The starting design is a 68-residue minibinder that lays its first helix along a mostly helical face of an RNase H type-1 domain-containing protein from Bacteria candidate phyla. All structures and binding outcomes here are computed predictions, not laboratory measurements.

Target sequence: MGREGEPVHKLFVHTCGISRGNPGAAAVGLLLLDEQGHVVEEVGELIGRATPEVAEYKALIAGARKAADYSPDEAVFLTDSHVLVNQVNGVSQPREPHLQYLNQLALELLGQLPKWRLNYLESDANSAARRLAEQAFREKNRSERERARLARELSERLSLLSLDELRKVESFIRSLRAKSA

Starting binder sequence: LKPYENYGGLDEYYYEVLLEMLQEQAAWFKERLAAGSENPEQNREIVANREAVYRRLAELYREFRAAQ

Predicted starting complex, target first:
Amino acid sequence: MGREGEPVHKLFVHTCGISRGNPGAAAVGLLLLDEQGHVVEEVGELIGRATPEVAEYKALIAGARKAADYSPDEAVFLTDSHVLVNQVNGVSQPREPHLQYLNQLALELLGQLPKWRLNYLESDANSAARRLAEQAFREKNRSERERARLARELSERLSLLSLDELRKVESFIRSLRAKSA
Amino acid sequence: LKPYENYGGLDEYYYEVLLEMLQEQAAWFKERLAAGSENPEQNREIVANREAVYRRLAELYREFRAAQ
Repeated sequence: MGREGEPVHKLFVHTCGISRGNPGAAAVGLLLLDEQGHVVEEVGELIGRATPEVAEYKALIAGARKAADYSPDEAVFLTDSHVLVNQVNGVSQPREPHLQYLNQLALELLGQLPKWRLNYLESDANSAARRLAEQAFREKNRSERERARLARELSERLSLLSLDELRKVESFIRSLRAKSA
Repeated sequence: LKPYENYGGLDEYYYEVLLEMLQEQAAWFKERLAAGSENPEQNREIVANREAVYRRLAELYREFRAAQ
């Protein structure tokens, strides 16, 4: 309960994990809504390499963390993954050890909430969360194209520099790498 | 949480995923402790567990890599 505003009593947390392989490049999308359907928060985030199942677990875990930050009385999580719903609700058990661990981590994090539920939504009804995940890929692709363009342009400009100028560039690059350590 | 003990059933991806997730979760609970958590004893236990599981899994990962 903060002095800045009223507590959020009930959150609806849409989660979506997507992967471009098994495993492949992956992202999560989160959409947090209040009881009136107003957007509380939107997240689109790259999560590195994941299988589809790991991506869905990471999305749920990220959603649970975000929900906990609002200190709600109840959070209802919504996903279009039947497997995730069944495994988290105890209807089935993950067979692979890494999914067993992720299941445990998810349940322990969800247990920080006073009350929680995880329900299935059809893919069309979960499209907003999926679009947030897809947006993270589009932003990365745009950034990569810009980096590649700039690197090509800099390479061309470097070829026109004198030895003295190249030595200054080398020194500057060395200072950048030293700072990042 | 208990460390995973079976080398033969896992690929490198499994170790990398879980080491990352354990570290992130421990960090999240540590931040809540520093901010004055409502349940500090429980959070301390979770942090200790995650760090212990992380250490054991990291040892197994190093052994896995050495055997490659």

The binder's opening loop rests against target Tyr101. Its first helix runs from target Thr51 and His98 toward Leu109 and Gln112, forming salt bridges with target Arg49, Lys58 and Arg65. Its second helix reaches target Leu105 and Glu108. Each trial alters the working design, the best binder so far.

Q: Binder Tyr13 lies against target Pro23, Arg49, Ala50, Thr51 and Val54, and hydrogen-bonds to Thr51's backbone. What comes of swapping tyrosine 13 to lysine?

A: The variant comes out behind in the prediction, so Tyr13 stays. The binder cannot be placed reliably, perhaps because flexible lysine replaces a broad ring and brings positive charge near target Arg49.

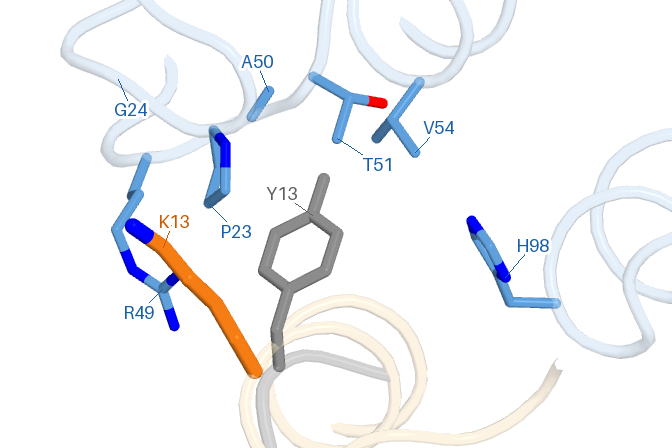
Tyrosine 13 (gray) to lysine (orange), overlaid on the earlier pose, with target Pro23, Arg49, Thr51 and Val54 in blue. In every panel, a dashed line is a polar contact in that particular model; some don't hold up in repeat predictions, and the text doesn't count them.

Q: Binder Tyr4 touches target Pro97 and Tyr101, hydrogen-bonding to the latter through its own backbone, while binder Tyr7 has no consistent partner. What about tyrosine 4 to phenylalanine together with tyrosine 7 to phenylalanine?

A: The pair comes out ahead in the prediction and joins the working design. Phe4 keeps only the packing against target Tyr101, Phe7 makes no lasting contact, and binder Tyr13 gains a hydrogen bond to target Arg49's backbone. These contacts do not clearly explain the gain, and neither swap can be credited alone.

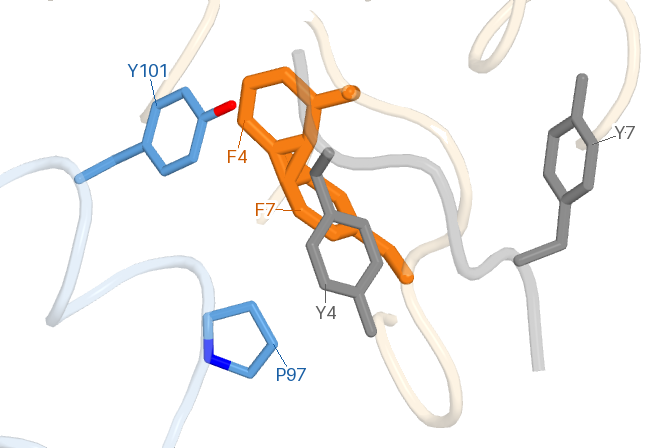
Tyrosines 4 and 7 to phenylalanine, with target Pro97 and Tyr101.

Q: Binder Leu18 nestles against target His98, Tyr101 and Leu102. How does leucine 18 to asparagine fare?

A: In the prediction it comes out far behind and is dropped. No dependable pose emerges; a short polar amide probably suits this largely nonpolar patch poorly.

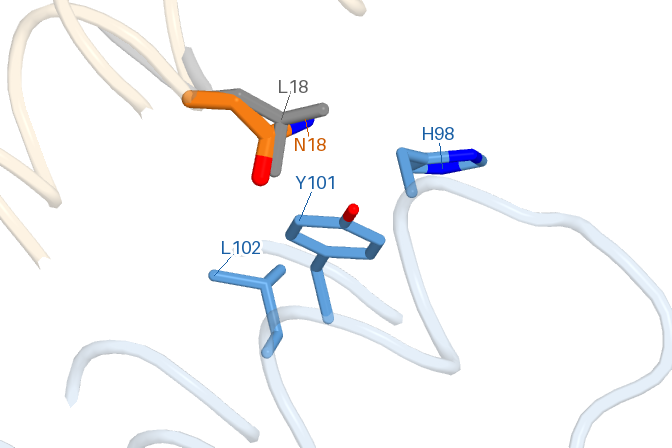
Leucine 18 to asparagine, overlaid on the earlier pose beside target His98, Tyr101 and Leu102.

Q: Binder Tyr14 leans on target Thr51 and His98. What follows from swapping tyrosine 14 to glycine?

A: This swap comes out far ahead in the prediction and is kept. Gly14 only grazes target His98, but binder Tyr13 and Val17 pick up packing against target Val54 and Leu102, respectively. The opening loop loses some contact with target Tyr101, and the bond to target Arg49's backbone disappears. Removing a bulky ring may let the helix settle more snugly.

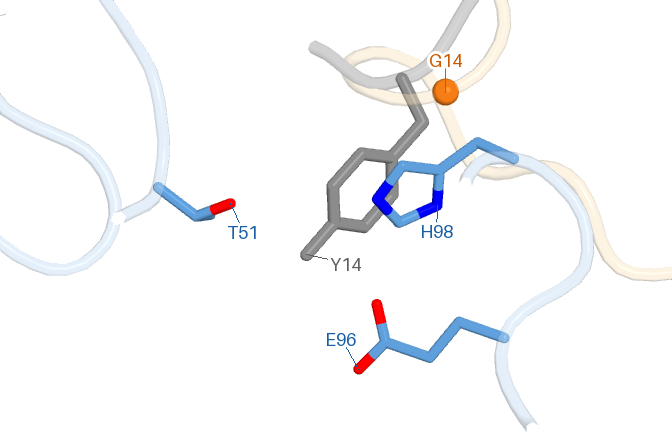
Tyrosine 14 to glycine, with target Thr51, Glu96 and His98.

Q: Binder Leu22 hardly reaches target Leu105. What does leucine 22 to histidine do?

A: It comes out ahead in the prediction and is carried forward. His22 and binder Gln25 now rest on target Leu105, while target Glu108 gains a hydrogen bond from Gln25 and contact with binder Ile46. A more polar residue may suit this edge of the interface and help its neighbors settle.

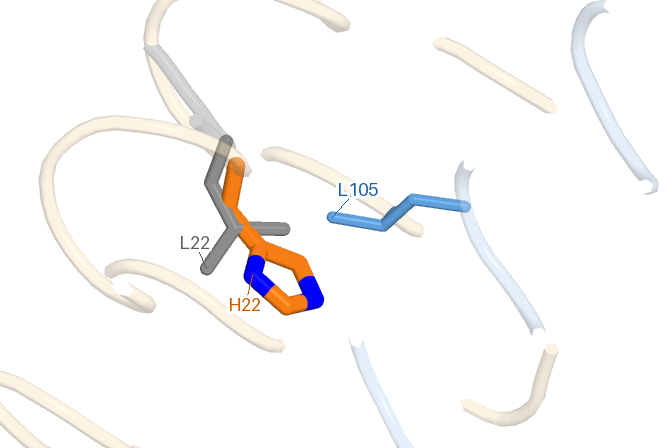
Leucine 22 to histidine, beside target Leu105.

Q: Binder Phe29 covers target Leu109 and Gln112. What about phenylalanine 29 to histidine?

A: The prediction puts it far behind, so Phe29 remains. His29 merely brushes target Gln112. Despite new contacts elsewhere, binder His22 leaves target Leu105 and binder Gln25 loses its hydrogen bonds. The smaller, polar ring is probably a poor partner for target Leu109.

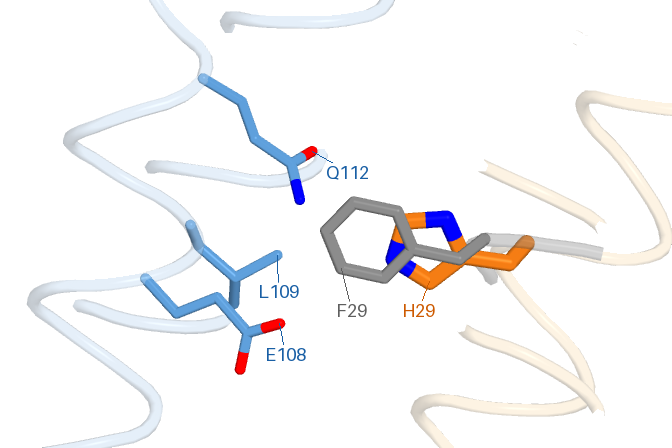
Phenylalanine 29 to histidine, with target Glu108, Leu109 and Gln112.

Q: Binder Trp28 spans target Arg65, Ala68, Leu109 and Gln112. How does tryptophan 28 to leucine compare?

A: Leucine comes out far behind in the prediction and is set aside. It reaches only target Arg65, and binder Phe29 also loses target Leu109. Hydrophobic character alone seems insufficient without tryptophan's breadth to bridge the target's helices.

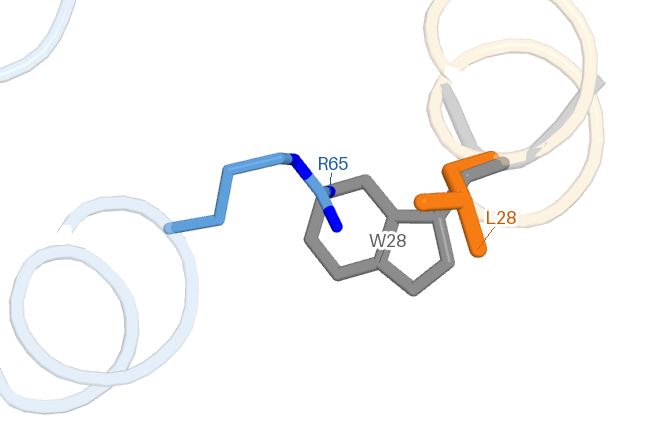
Tryptophan 28 to leucine beside target Arg65, with the old binder overlaid on the new pose.

Q: Binder Leu18 now sits against target His98 and Tyr101. What happens with leucine 18 to methionine?

A: The variant comes out behind in the prediction, and Leu18 stays. Met18 keeps both partners, although loop contacts rearrange and binder His22 loses target Leu105. Leucine's compact, branched shape may fit better than a flexible chain.

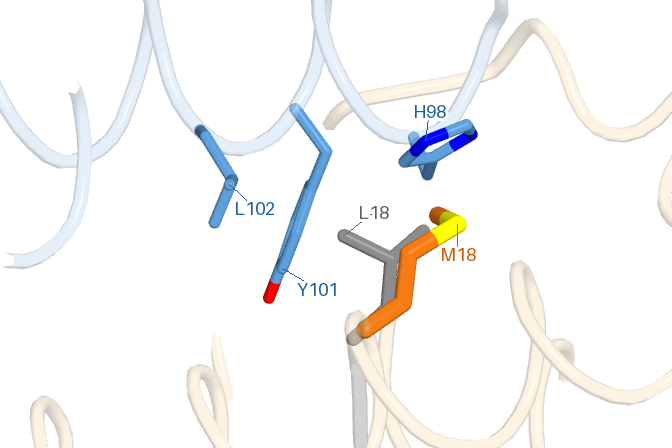
Leucine 18 to methionine, with target His98, Tyr101 and Leu102.

Q: In the working design, binder Phe7 touches target Tyr101. What about phenylalanine 7 to leucine?

A: The two come out about level in the prediction, so Phe7 is retained. Leu7 meets the same target residue, suggesting that this contact needs no aromatic ring.

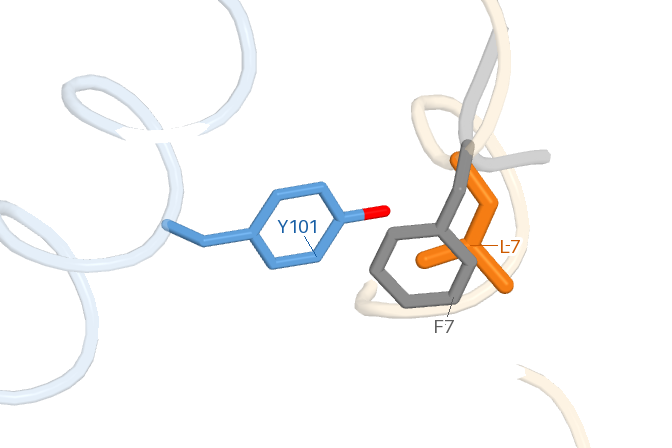
Phenylalanine 7 to leucine, beside target Tyr101.

Q: Binder Glu24 forms a salt bridge with target Arg65. What does glutamate 24 to lysine bring?

A: The charge reversal comes out far behind in the prediction and is discarded. Lys24 scarcely meets target Arg65, and the binder shifts, losing contacts with target Pro97, Leu105 and Glu108. Repulsion replacing attraction is the likely cause.

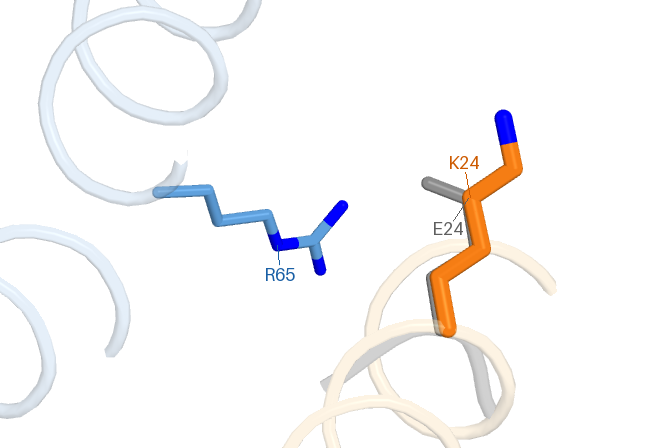
Glutamate 24 to lysine, beside target Arg65.

Q: Binder Trp28 still lies across target Arg65, Ala68, Leu109 and Gln112. How does tryptophan 28 to glutamate fare?

A: It finishes far behind in the prediction, leaving Trp28 in place. Glu28 touches only target Arg65, without a salt bridge, and binder Glu24 loses its own bridge there. A complementary charge apparently cannot replace the large ring's packing.

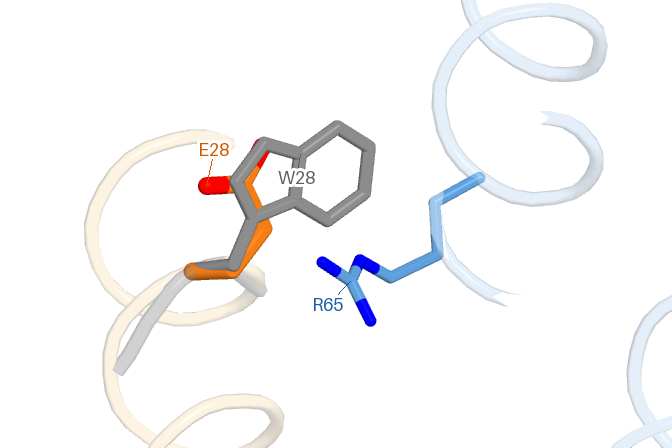
Tryptophan 28 to glutamate beside target Arg65, with the old binder overlaid on the new pose.

Q: Binder Met21 fits among target Lys58, Ile61 and Leu102. What comes of methionine 21 to tyrosine?

A: In the prediction, tyrosine comes out far behind, so Met21 stays. Tyr21 keeps target Ile61 but trades its other partners for Leu105. Binder Leu18 loses target His98, and binder Gln25 turns from target Leu105 to Arg65. The rigid ring probably crowds a space that methionine can bend into.

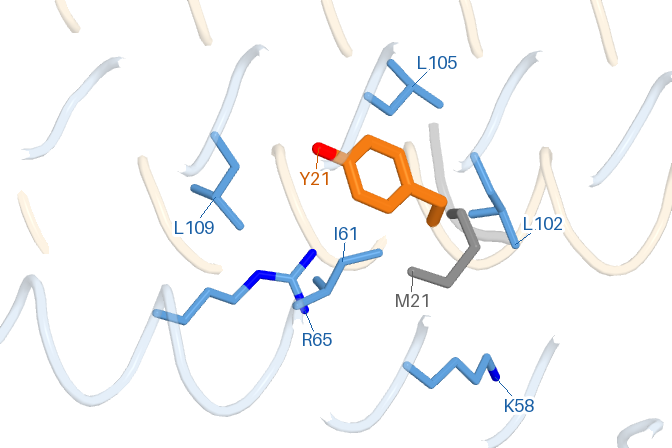
Methionine 21 to tyrosine, with target Lys58, Ile61, Leu102 and Leu105.

Q: Binder Leu1 touches target Gln104 and Glu108, and binder His22 touches target Leu105. What about leucine 1 to methionine with histidine 22 to serine?

A: The pair comes out roughly even in the prediction and is not adopted. Met1 keeps target Glu108, while Ser22 instead contacts and hydrogen-bonds to target Tyr101. New contacts may offset lost ones, though the swaps' effects cannot be separated.

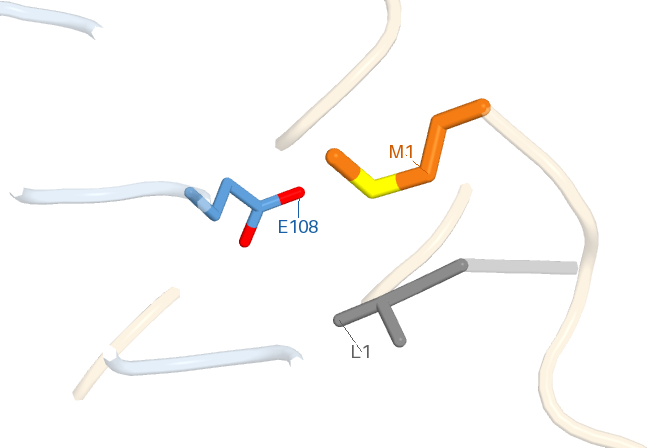
Leucine 1 to methionine beside target Glu108, with the old binder overlaid on the new pose.

Q: Binder Gln25 rests on target Leu105, hydrogen-bonding to that residue's backbone and to target Glu108. What does glutamine 25 to valine do?

A: Valine comes out far behind in the prediction, and Gln25 remains. Val25 meets target Leu109 instead, and binder Ile46 loses target Glu108. The likely cost is the hydrogen bonding, which valine's side chain cannot supply.

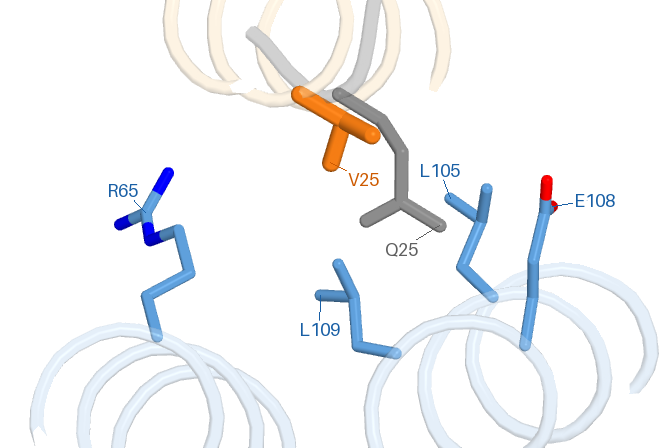
Glutamine 25 to valine, with target Arg65, Leu105, Glu108 and Leu109.

Q: With binder Leu18 against target His98 and Tyr101, how does leucine 18 to glutamine compare?

A: The prediction places it far behind, and the working design stands. Gln18 keeps both partners and adds a hydrogen bond to target His98's backbone, so contacts alone do not explain the drop. Burying a polar amide may cost more than that bond returns.

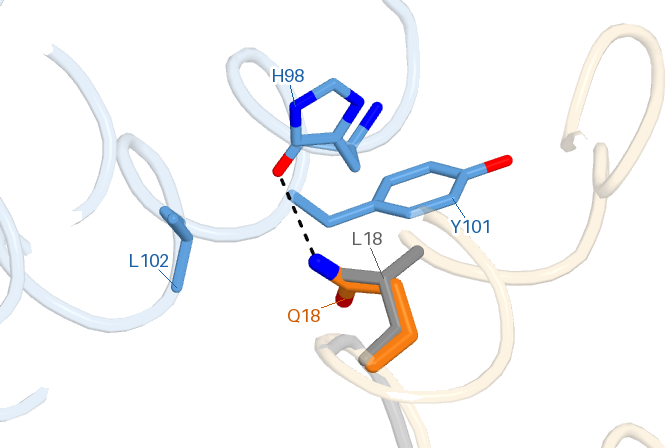
Leucine 18 to glutamine, with target His98, Tyr101 and Leu102.

Q: Binder Glu5 has no regular target partner, while binder Asn6's backbone hydrogen-bonds to target Tyr101. What about glutamate 5 to aspartate with asparagine 6 to aspartate?

A: They come out about level in the prediction and are not kept. Asp5 remains free, Asp6 only skims target Tyr101, and binder Arg50 adds packing against target Glu108. This stretch of loop appears tolerant.

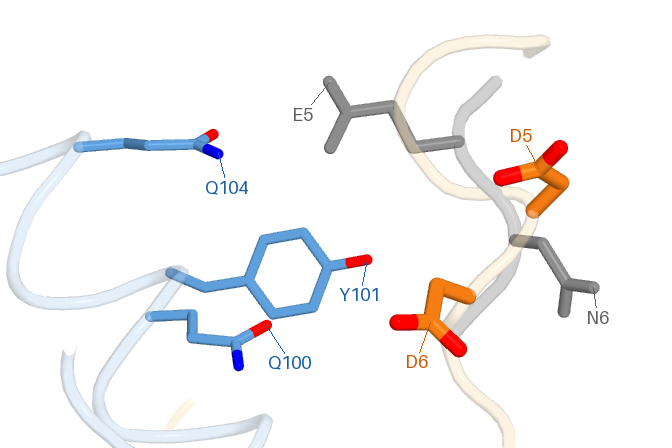
Glutamate 5 and asparagine 6 to aspartate, with target Gln100, Tyr101 and Gln104.

The best design overall carries tyrosines 4 and 7 to phenylalanine, tyrosine 14 to glycine and leucine 22 to histidine. It comes out far ahead of the start in the prediction, with a confidently modelled interface.

Final binder sequence: LKPFENFGGLDEYGYEVLLEMHQEQAAWFKERLAAGSENPEQNREIVANREAVYRRLAELYREFRAAQ

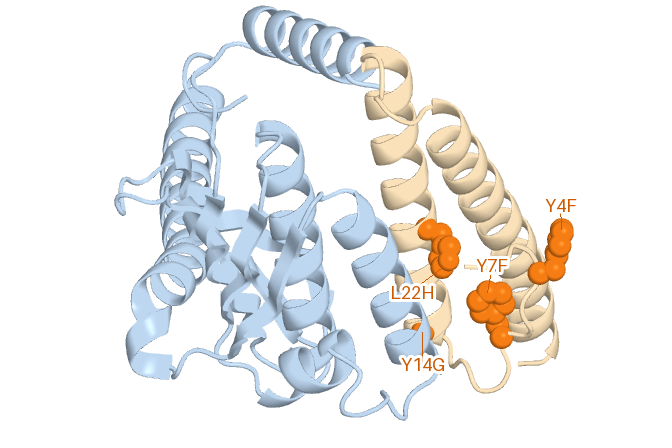
The final complex, with the target pale blue, the binder pale orange and side chains that differ from the start as orange spheres.

Against this target, the predictions favor an interface carried by the binder's first helix: aromatic Tyr13 at one end, branched Leu18 and flexible Met21 in the nonpolar middle, and the broad rings of Trp28 and Phe29 over target Leu109. They also favor binder Glu24 opposite target Arg65, and binder Gln25 hydrogen-bonding to target Leu105 and Glu108. Glycine is preferred to tyrosine at binder position 14 and histidine to leucine at 22, while the opening loop allows more variety. The binder changes to avoid are positive charge at 13 or 24, polar amides at 18, a bulky ring at 21, a short nonpolar residue at 25, and smaller or more polar side chains at 28 and 29.